A leucine in a loop of Activator of Hsp90 ATPase homologue 1/2-like C-terminal domain-containing protein, from Pseudomonadota, marks the site covered by this 118-residue nanobody. The binder's framework and CDRs meet around it, with further contacts on the target's helices and strands. All structures and effects given here come from a structure prediction model rather than from measurement, and real binding may differ.

Target sequence: MSEKRSAPFVIERTFSAPRALVYAALTEARHLSQWMAPAGMEITQCKVDARVGGTFHYAMKARGFAAAPTMWGKWTFRELEAPRRLVAVVQFSDADGGVTRHPLAPQWPLLTLSTTTLGEAPGGTLMQVEWRALDANAGEQATFDASHAAMTMGWRATMDVLDGYLQQHK

Starting nanobody: EVQLVESGGGLVQPGGSLTLSCAASGFTFTDYIMAWYRQAPGKKRELVAGVLFDMPDGYMDSVKGRFTISRDNAKNSVYLQMNSLRAEDTAVYYCAAVGLRDNTIKYWGQGTLVTVSS

A model of the two together, with the target as the first chain:
């Protein structure tokens, strides 16, 4: 009988920006289209309906490579409590917004839940992201649990880009 | 400085085999999905296969059973064994490092040309 690790992934970061600005950066297309793409990537579609049951649907491709593949993702909002809390189901998608599996890691959970809270901190805003698999089978849960180091690296990179954006946007 | 350096491309006859290699440096190799993409003339760059940890997947339909992706985390290297090569496999093959969480391609190699012809 194998034991599995069921703890959610959690990461924190403090930003030197007020909570309202950080919240807007996470929920408004004008901000998401500017910072969400990693260096070397560009957002080619960014549609945000920031309400419960609404979605954030986006596409990215490598900048300057016309033949680069397009990658699609979707968030479906479950909770929006400005300026302190955002809960979304996170999914890969096709161009029409259909839910798809990770094309390179089929044992990645089909659905994950992201819970972002924004608290006050000395010098700005403390962001906490909790991330967990939803309705995952044992293999999917094991893949998610084995990936915490890669998720830490990915979230730190995302938070670095957001930090630079917030500094420029002040 | 991040580098992905492909090698092993060349001219081969139909039915032949090649092994492509990609040496990675400048990042934490084990945090990424490593993948091979290819681009034939006039075509979009398309996924050939990927490998997360020691789990290969994402083989395009036309290469299943002929190509095998693997990685050696101790050597920071990823490989593509290509068997039973066909003319339609002619392309520039690119190594890529792909973020797991968001499936974004963080780094590309420069490419190595594979030509399959008589």
């Amino acid at each position: 009988m194998s034991e599995k690790r069921s703890a959610p992934f959690v990461i924190e970061r403090t930003f030197s920006a007020p909570r309202a600005l950080v919240y807007a950066a996470l929920t408004e297309a004008r901000h998401l289209s500017q910072w969400m793409a990693p260096a070397g990537m560009e957002i080619t579609q960014c549609k945000v309906d920031a309400r419960v049951g609404g979605t954030f649907h986006y596409a990215m491709k490598a900048r300057g490579f016309a033949a680069a593949p397009t990658m699609w993702g979707k968030w479906t909002f479950r909770e929006l409590e400005a300026p302190r809390r955002l809960v979304a189901v996170v999914q890969f998608s096709d161009a029409d917004g259909g839910v798809t599996r990770h094309p390179l890691a089929p044992q990645w959970p089909l659905l994950t839940l992201s819970t972002t809270t924004l608290g006050e901190a000395p010098g700005g805003t403390l962001m906490q992201v909790e991330w967990r698999a939803l309705d995952a089978n044992a293999g999917e849960q094991a893949t998610f649990d084995a990936s915490h180091a890669a998720m830490t690296m990915g979230w730190r990179a995302t938070m670095d880009v957001l930090d630079g954006y917030l500094q420029q946007h002040k | 400085e991040v580098q992905l350096v492909e090698s092993g491309g060349g001219l081969v006859q139909p039915g032949g085999s090649l092994t492509l290699s990609c040496a990675a440096s400048g990042f934490t190799f084990t945090d990424y999905i490593m993948a091979w993409y290819r681009q034939a003339p006039g075509k979009k760059r398309e996924l050939v296969a990927g490998v997360l940890f020691d789990m290969p997947d994402g083989y395009m339909d036309s290469v299943k059973g002929r190509f095998t992706i693997s990685r050696d985390n101790a050597k920071n290297s990823v490989y593509l064994q290509m068997n039973s090569l066909r003319a339609e496999d002619t392309a520039v093959y690119y190594c890529a490092a792909v973020g797991l969480r968001d499936n974004t391609i963080k780094y590309w190699g420069q490419g190595t040309l594979v030509t399959v012809s008589s």

Numbering runs sequentially along each chain, with no antibody scheme. The leucine is target L104, which initially touches binder I33, L47 and V98. Each candidate is built on and compared with the reference, the best design so far.

The first candidate changes G to A at position 58 in CDR2, where the glycine only grazes target P103. The substitution is predicted to strengthen binding and enters the reference. A58 rests against target L104, while binder D57 loses its packing on target P106. The added methyl probably helps by covering more of the leucine.

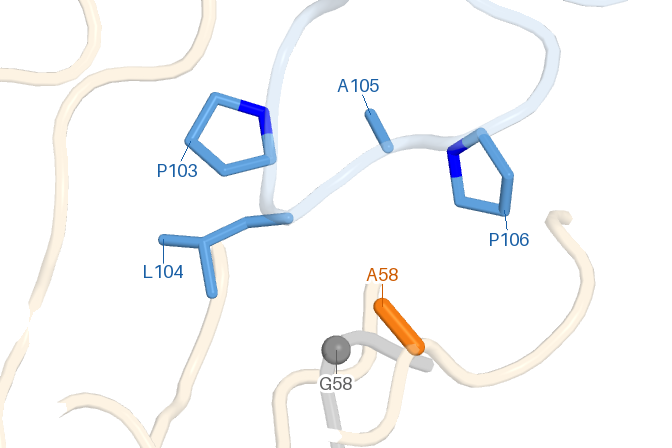
G to A at position 58, with the old residue in gray, the new side chain in orange and target P103, L104, A105 and P106 in blue. Only one of the repeated predictions is pictured each time, with dashes for its possible hydrogen bonds; the text follows the consensus of the predictions, so the two can differ.

In CDR3, N to M at position 103 is paired with K to L at position 106. N103 lies against target M71, F92, H102 and P103, and K106 just reaches target P38. This candidate comes out far behind in the prediction. It has no reliable pose. Methionine may be too long for the asparagine's niche, though either substitution could be responsible.

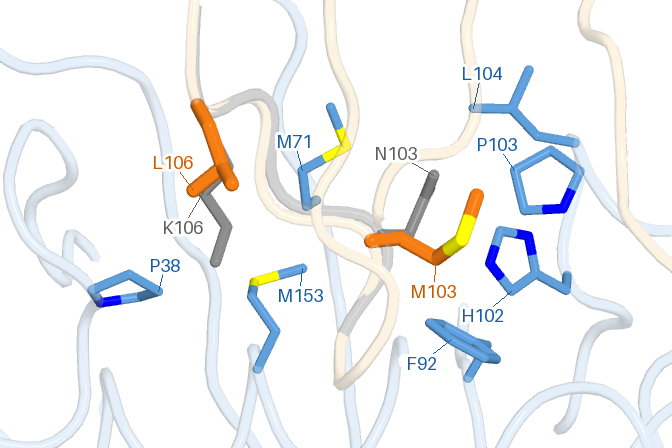
N to M at position 103 and K to L at position 106, laid onto the reference pose near target P38, M71, F92 and H102.

P to W at position 56 replaces a CDR2 proline that leans on target Q107. Affinity is expected to fall sharply, and the nanobody can no longer be placed with confidence. The loop may depend on proline's restricted backbone, or there may be no room for an indole ring.

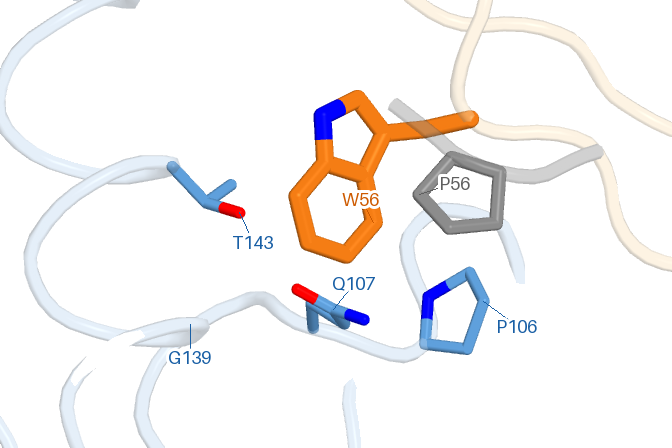
P to W at position 56, overlaid on the reference pose beside target P106, Q107 and T143.

Binder V98 in CDR3 contacts target L104, and the next candidate changes V to Q at position 98. The modelled interface deteriorates severely, leaving no dependable pose. A likely reason is that glutamine brings a longer, polar side chain to a leucine better matched by compact hydrocarbon.

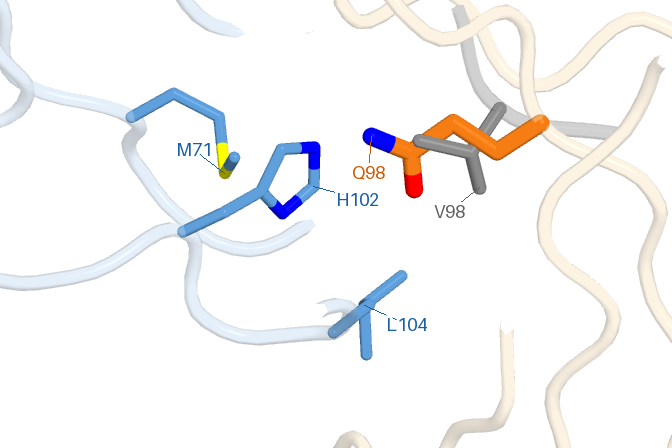
V to Q at position 98, with target M71, H102 and L104.

D to L at position 31 in CDR1 comes with F to H at position 53 in CDR2. D31 sits against target M153, while F53 skims target A146. The pair comes out ahead in the prediction, and both are carried forward. L31 spreads over target A149, A150 and M153, and H53 hydrogen-bonds to target S147, although binder W108 leaves target P69. Leucine plausibly suits this nonpolar helix face and histidine the serine hydroxyl, but their contributions cannot be separated.

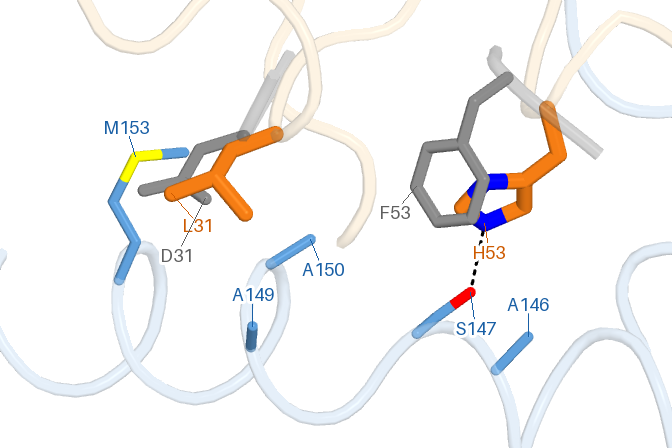
D to L at position 31 and F to H at position 53, with target A146, S147, A149, A150 and M153.

A to L at position 58 enlarges a side chain that by now touches target L104 and P106. Binding is predicted to weaken greatly, and no trustworthy complex emerges. Since alanine outperforms glycine, the space here seems to fit a methyl group but not a bulky branched chain.

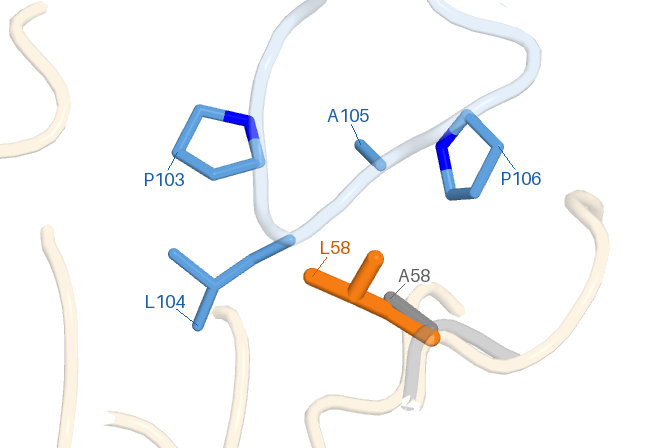
A to L at position 58, superimposed on the reference pose near target L104 and P106.

Another CDR2 candidate combines H to Y at position 53 with D to I at position 57. H53 hydrogen-bonds to target S147, and D57 has marginal contact with target P106. Together they are expected to reduce affinity substantially. The binding position becomes uncertain, so the cause is open: tyrosine may overshoot the serine, or isoleucine may disturb the loop.

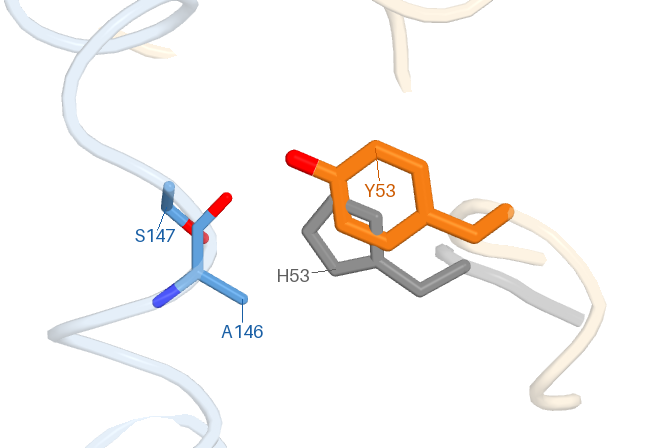
H to Y at position 53, laid onto the reference pose beside target A146 and S147.

H to M at position 53 replaces the partner of target S147 with nothing else altered. The candidate falls far behind in the prediction and lacks a well-defined pose. Losing the hydrogen bond may contribute, yet the earlier phenylalanine holds a pose without it, so a flat ring may also fit better than a flexible chain.

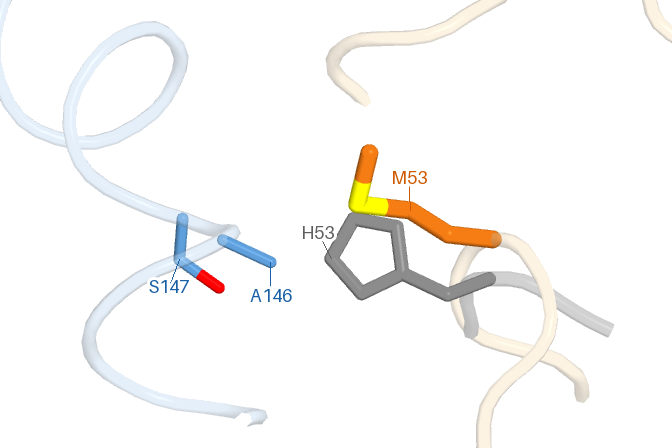
H to M at position 53, with target A146 and S147.

Y to F at position 32 in CDR1 accompanies T to S at position 104 in CDR3. Y32 meets target M153, and T104 meets target P38 and M41. The modelled interface improves, and this candidate becomes the reference. F32 and S104 keep the same partners, while binder D102 gains contact with target M60, and binder I105 and W108 with target P69. Trimming a hydroxyl and a methyl may let the surfaces settle closer, though neither change can be credited alone.

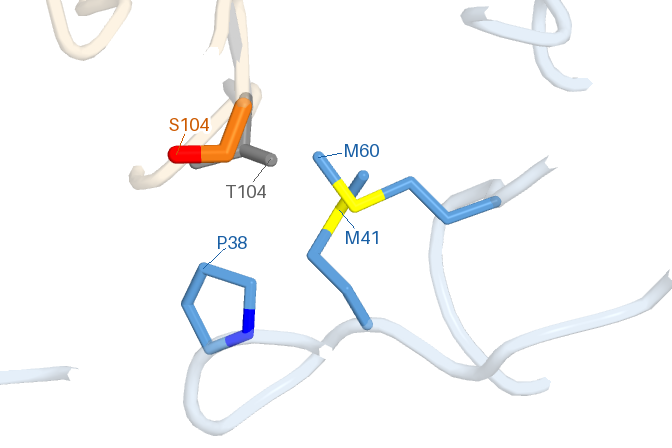
T to S at position 104, with target P38, M41 and M60.

F to M at position 32 is tested alongside R to Y at position 101 in CDR3. F32 touches target M153, while R101 lies along target W131, G154 and W155 and hydrogen-bonds to T158. Predicted binding is much weaker. M32 hardly reaches M153. Y101 retains the arginine's packing partners but hydrogen-bonds to the G154 backbone instead of T158. Binder L100, D102 and W108 also lose contact with target A150, M60 and P69, respectively. The loss of either the ring at 32 or arginine's long polar reach could loosen the fit.

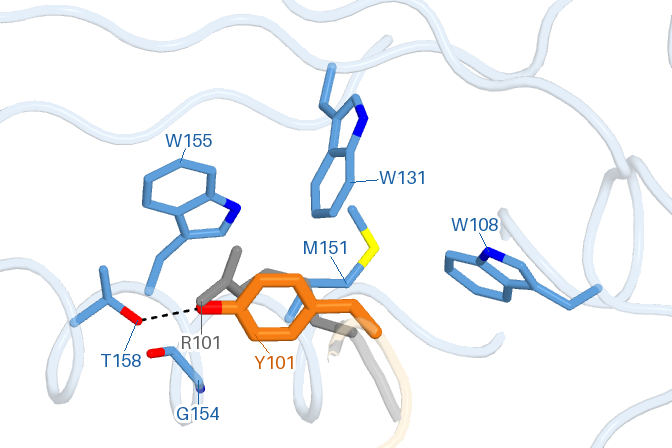
R to Y at position 101, with target W131, G154, W155 and T158.

G to R at position 50 alters a CDR2 glycine at the fringe of target L104. A large drop in affinity is expected, and the model finds no convincing placement. A long, charged side chain probably cannot fit where the nanobody closes around the leucine.

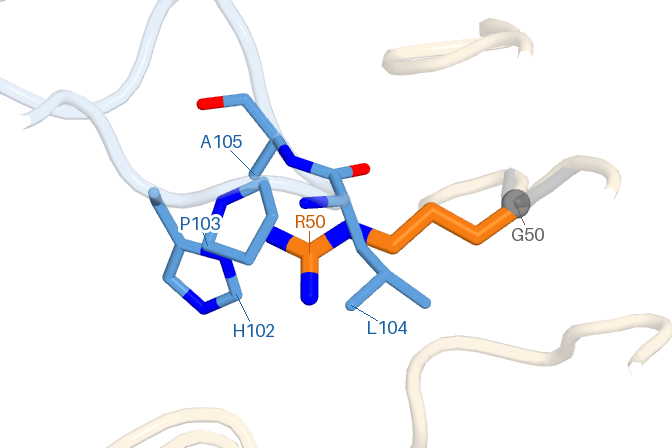
G to R at position 50, overlaid on the reference pose with target H102, P103, L104 and A105.

G to D at position 99 alters a CDR3 glycine that brushes target H102. The substitution is expected to enhance affinity and is kept. D99 makes only glancing contact with target H102 and G154, and binder I105 loses target P69. These contacts do not explain the gain.

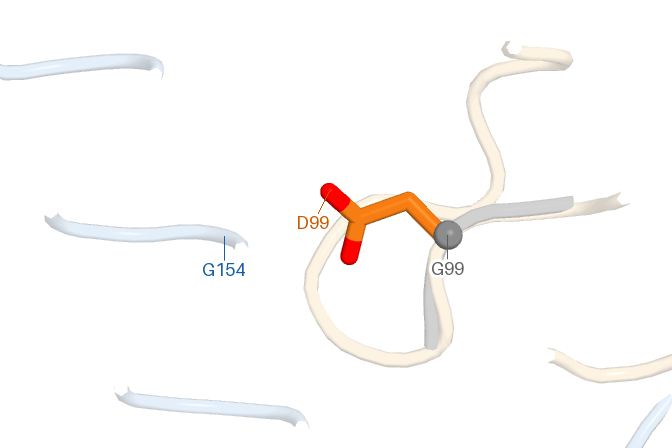
G to D at position 99, beside target G154.

I to A at position 33 shortens a CDR1 side chain that presses on target L104. In the prediction this candidate trails by a wide margin, with no settled pose. Alanine presumably leaves a gap beside the leucine that isoleucine fills.

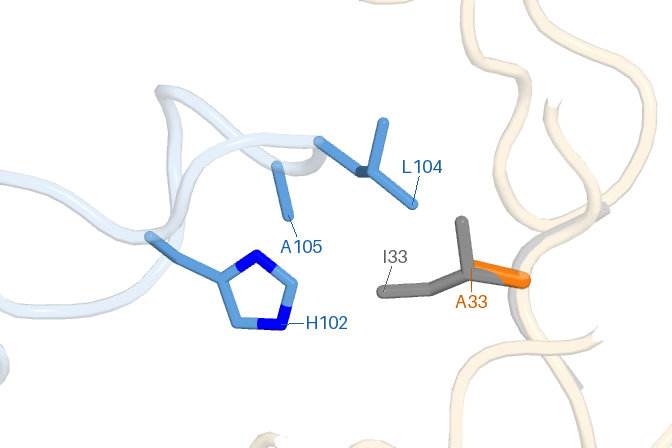
I to A at position 33, with target H102, L104 and A105.

N to D at position 103 exchanges an amide for a carboxylate amid target M71, F92, H102 and P103. It is predicted to weaken binding, so N103 stays. D103 touches the same residues, which points to charge rather than shape: a carboxylate is probably harder to strip of water in these largely nonpolar surroundings.

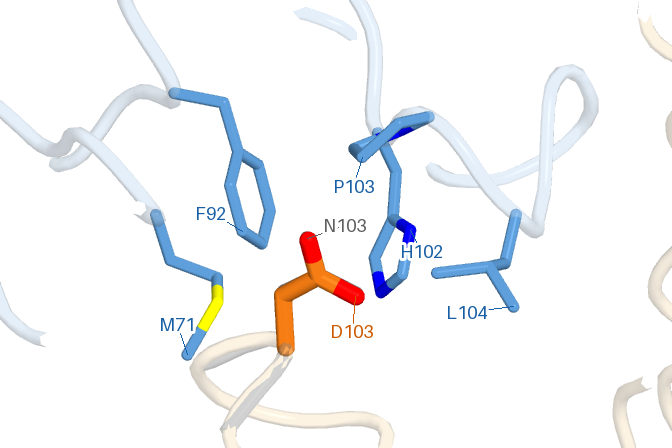
N to D at position 103, with target M71, F92, H102 and P103.

M to F at position 55 in CDR2 is combined with N to T at position 103. M55 contacts target A105, Q107, W108 and T143, and N103 contacts target M71, F92, H102 and P103. Predicted binding is about level, and the reference stands. F55 lies on target A142, T143 and A146, while T103 trades target M71 for L104. Binder L52 and L100 gain packing on target A105 and H102, respectively, and binder R101 loses it on target G154. Gains and losses may cancel, so neither substitution is shown to be neutral alone.

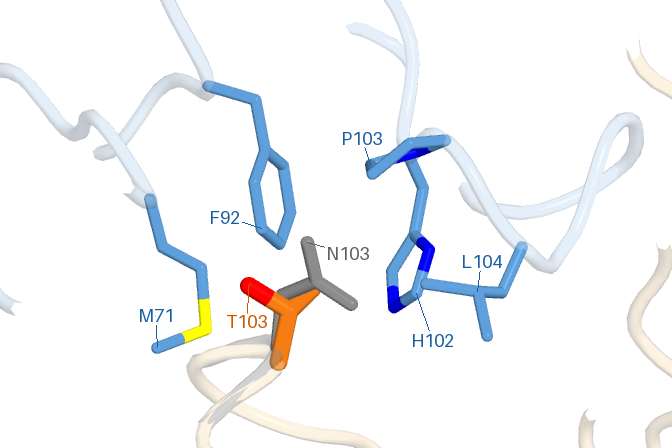
N to T at position 103, with target M71, F92, H102, P103 and L104.

D to E at position 57 goes with L to D at position 100 in CDR3. D57 scarcely meets target P106, whereas L100 rests on target W108 and makes a backbone hydrogen bond to target H102. The modelled interface deteriorates drastically, and no credible pose remains. A charge against the tryptophan seems the likelier cause, but it is not tested separately.

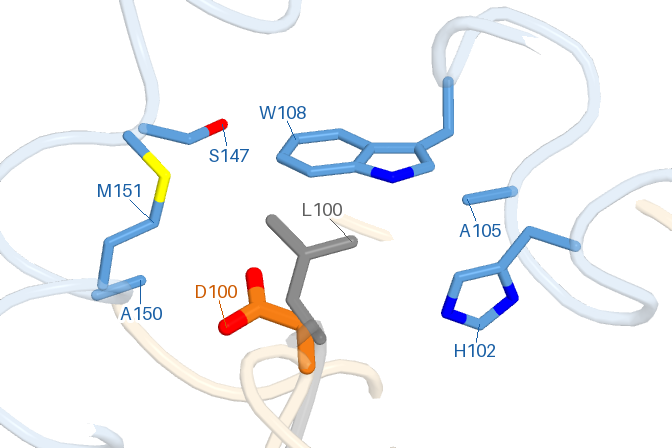
L to D at position 100, superimposed on the reference pose near target H102, W108 and A150.

I to Y at position 33 is joined by N to L at position 103. I33 flanks target L104, and N103 occupies its niche by target M71, F92, H102 and P103. The pair comes out far behind in the prediction, with its placement unresolved. Tyrosine may crowd the target's leucine, the new leucine may fit the niche poorly, or both.

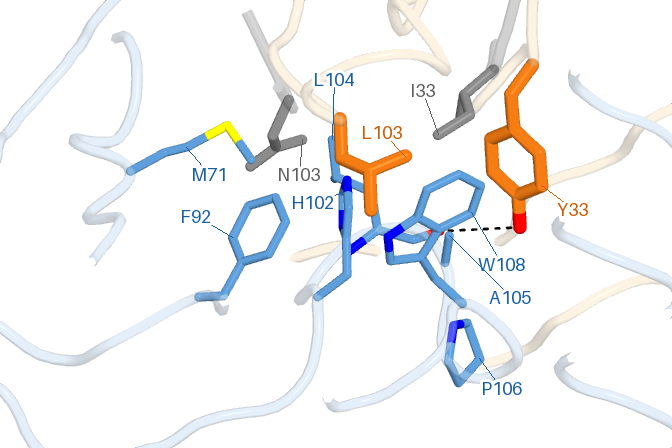
I to Y at position 33 and N to L at position 103, with target M71, F92, H102 and L104.

The best design overall is the reference that gains D99, which differs from the start at L31, F32, H53, A58, D99 and S104. It comes out far ahead of the start in the prediction, with a confidently modelled interface.

Final nanobody: EVQLVESGGGLVQPGGSLTLSCAASGFTFTLFIMAWYRQAPGKKRELVAGVLHDMPDAYMDSVKGRFTISRDNAKNSVYLQMNSLRAEDTAVYYCAAVDLRDNSIKYWGQGTLVTVSS

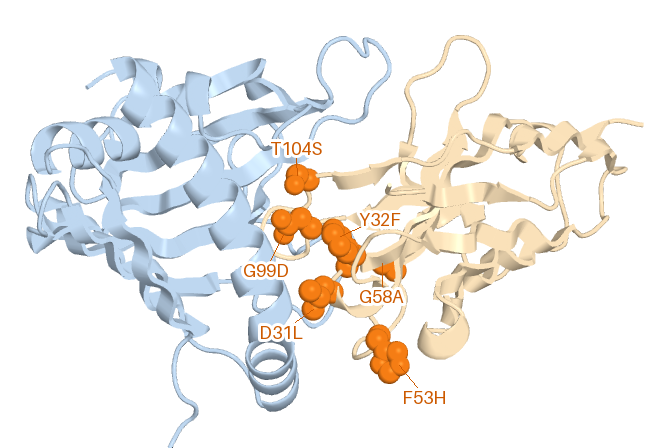
The whole final complex, with the target in pale blue, the binder in pale orange and the side chains that differ from the start as orange spheres.

Against this target, the predictions favor a snug nonpolar enclosure for target L104, formed by binder I33, L47, A58 and V98. Size appears to matter as much as hydrophobicity: alanine at 58 beats both glycine and leucine, and branched hydrocarbon suits 33 and 98. Alanine at 33, glutamine at 98, arginine in place of G50 and tryptophan in place of P56 are each best avoided.

Along the target helix bearing M153, the favored designs carry nonpolar L31 and F32, with histidine at 53, although each arrives as part of a pair. Histidine is clearly preferred to methionine there, even though its hydrogen bond to target S147 is not among the final model's main contacts.

In CDR3, the predictions favor aspartate over glycine at 99, for no evident reason, and a compact, uncharged polar residue at 103, where aspartate falls behind. On the weaker evidence of paired substitutions, they also favor leucine at 100 against target W108, arginine at 101 reaching past target W131 and W155 to T158, and a small serine at 104. The same evidence argues against an acid at 100, tyrosine at 101, and methionine or leucine at 103.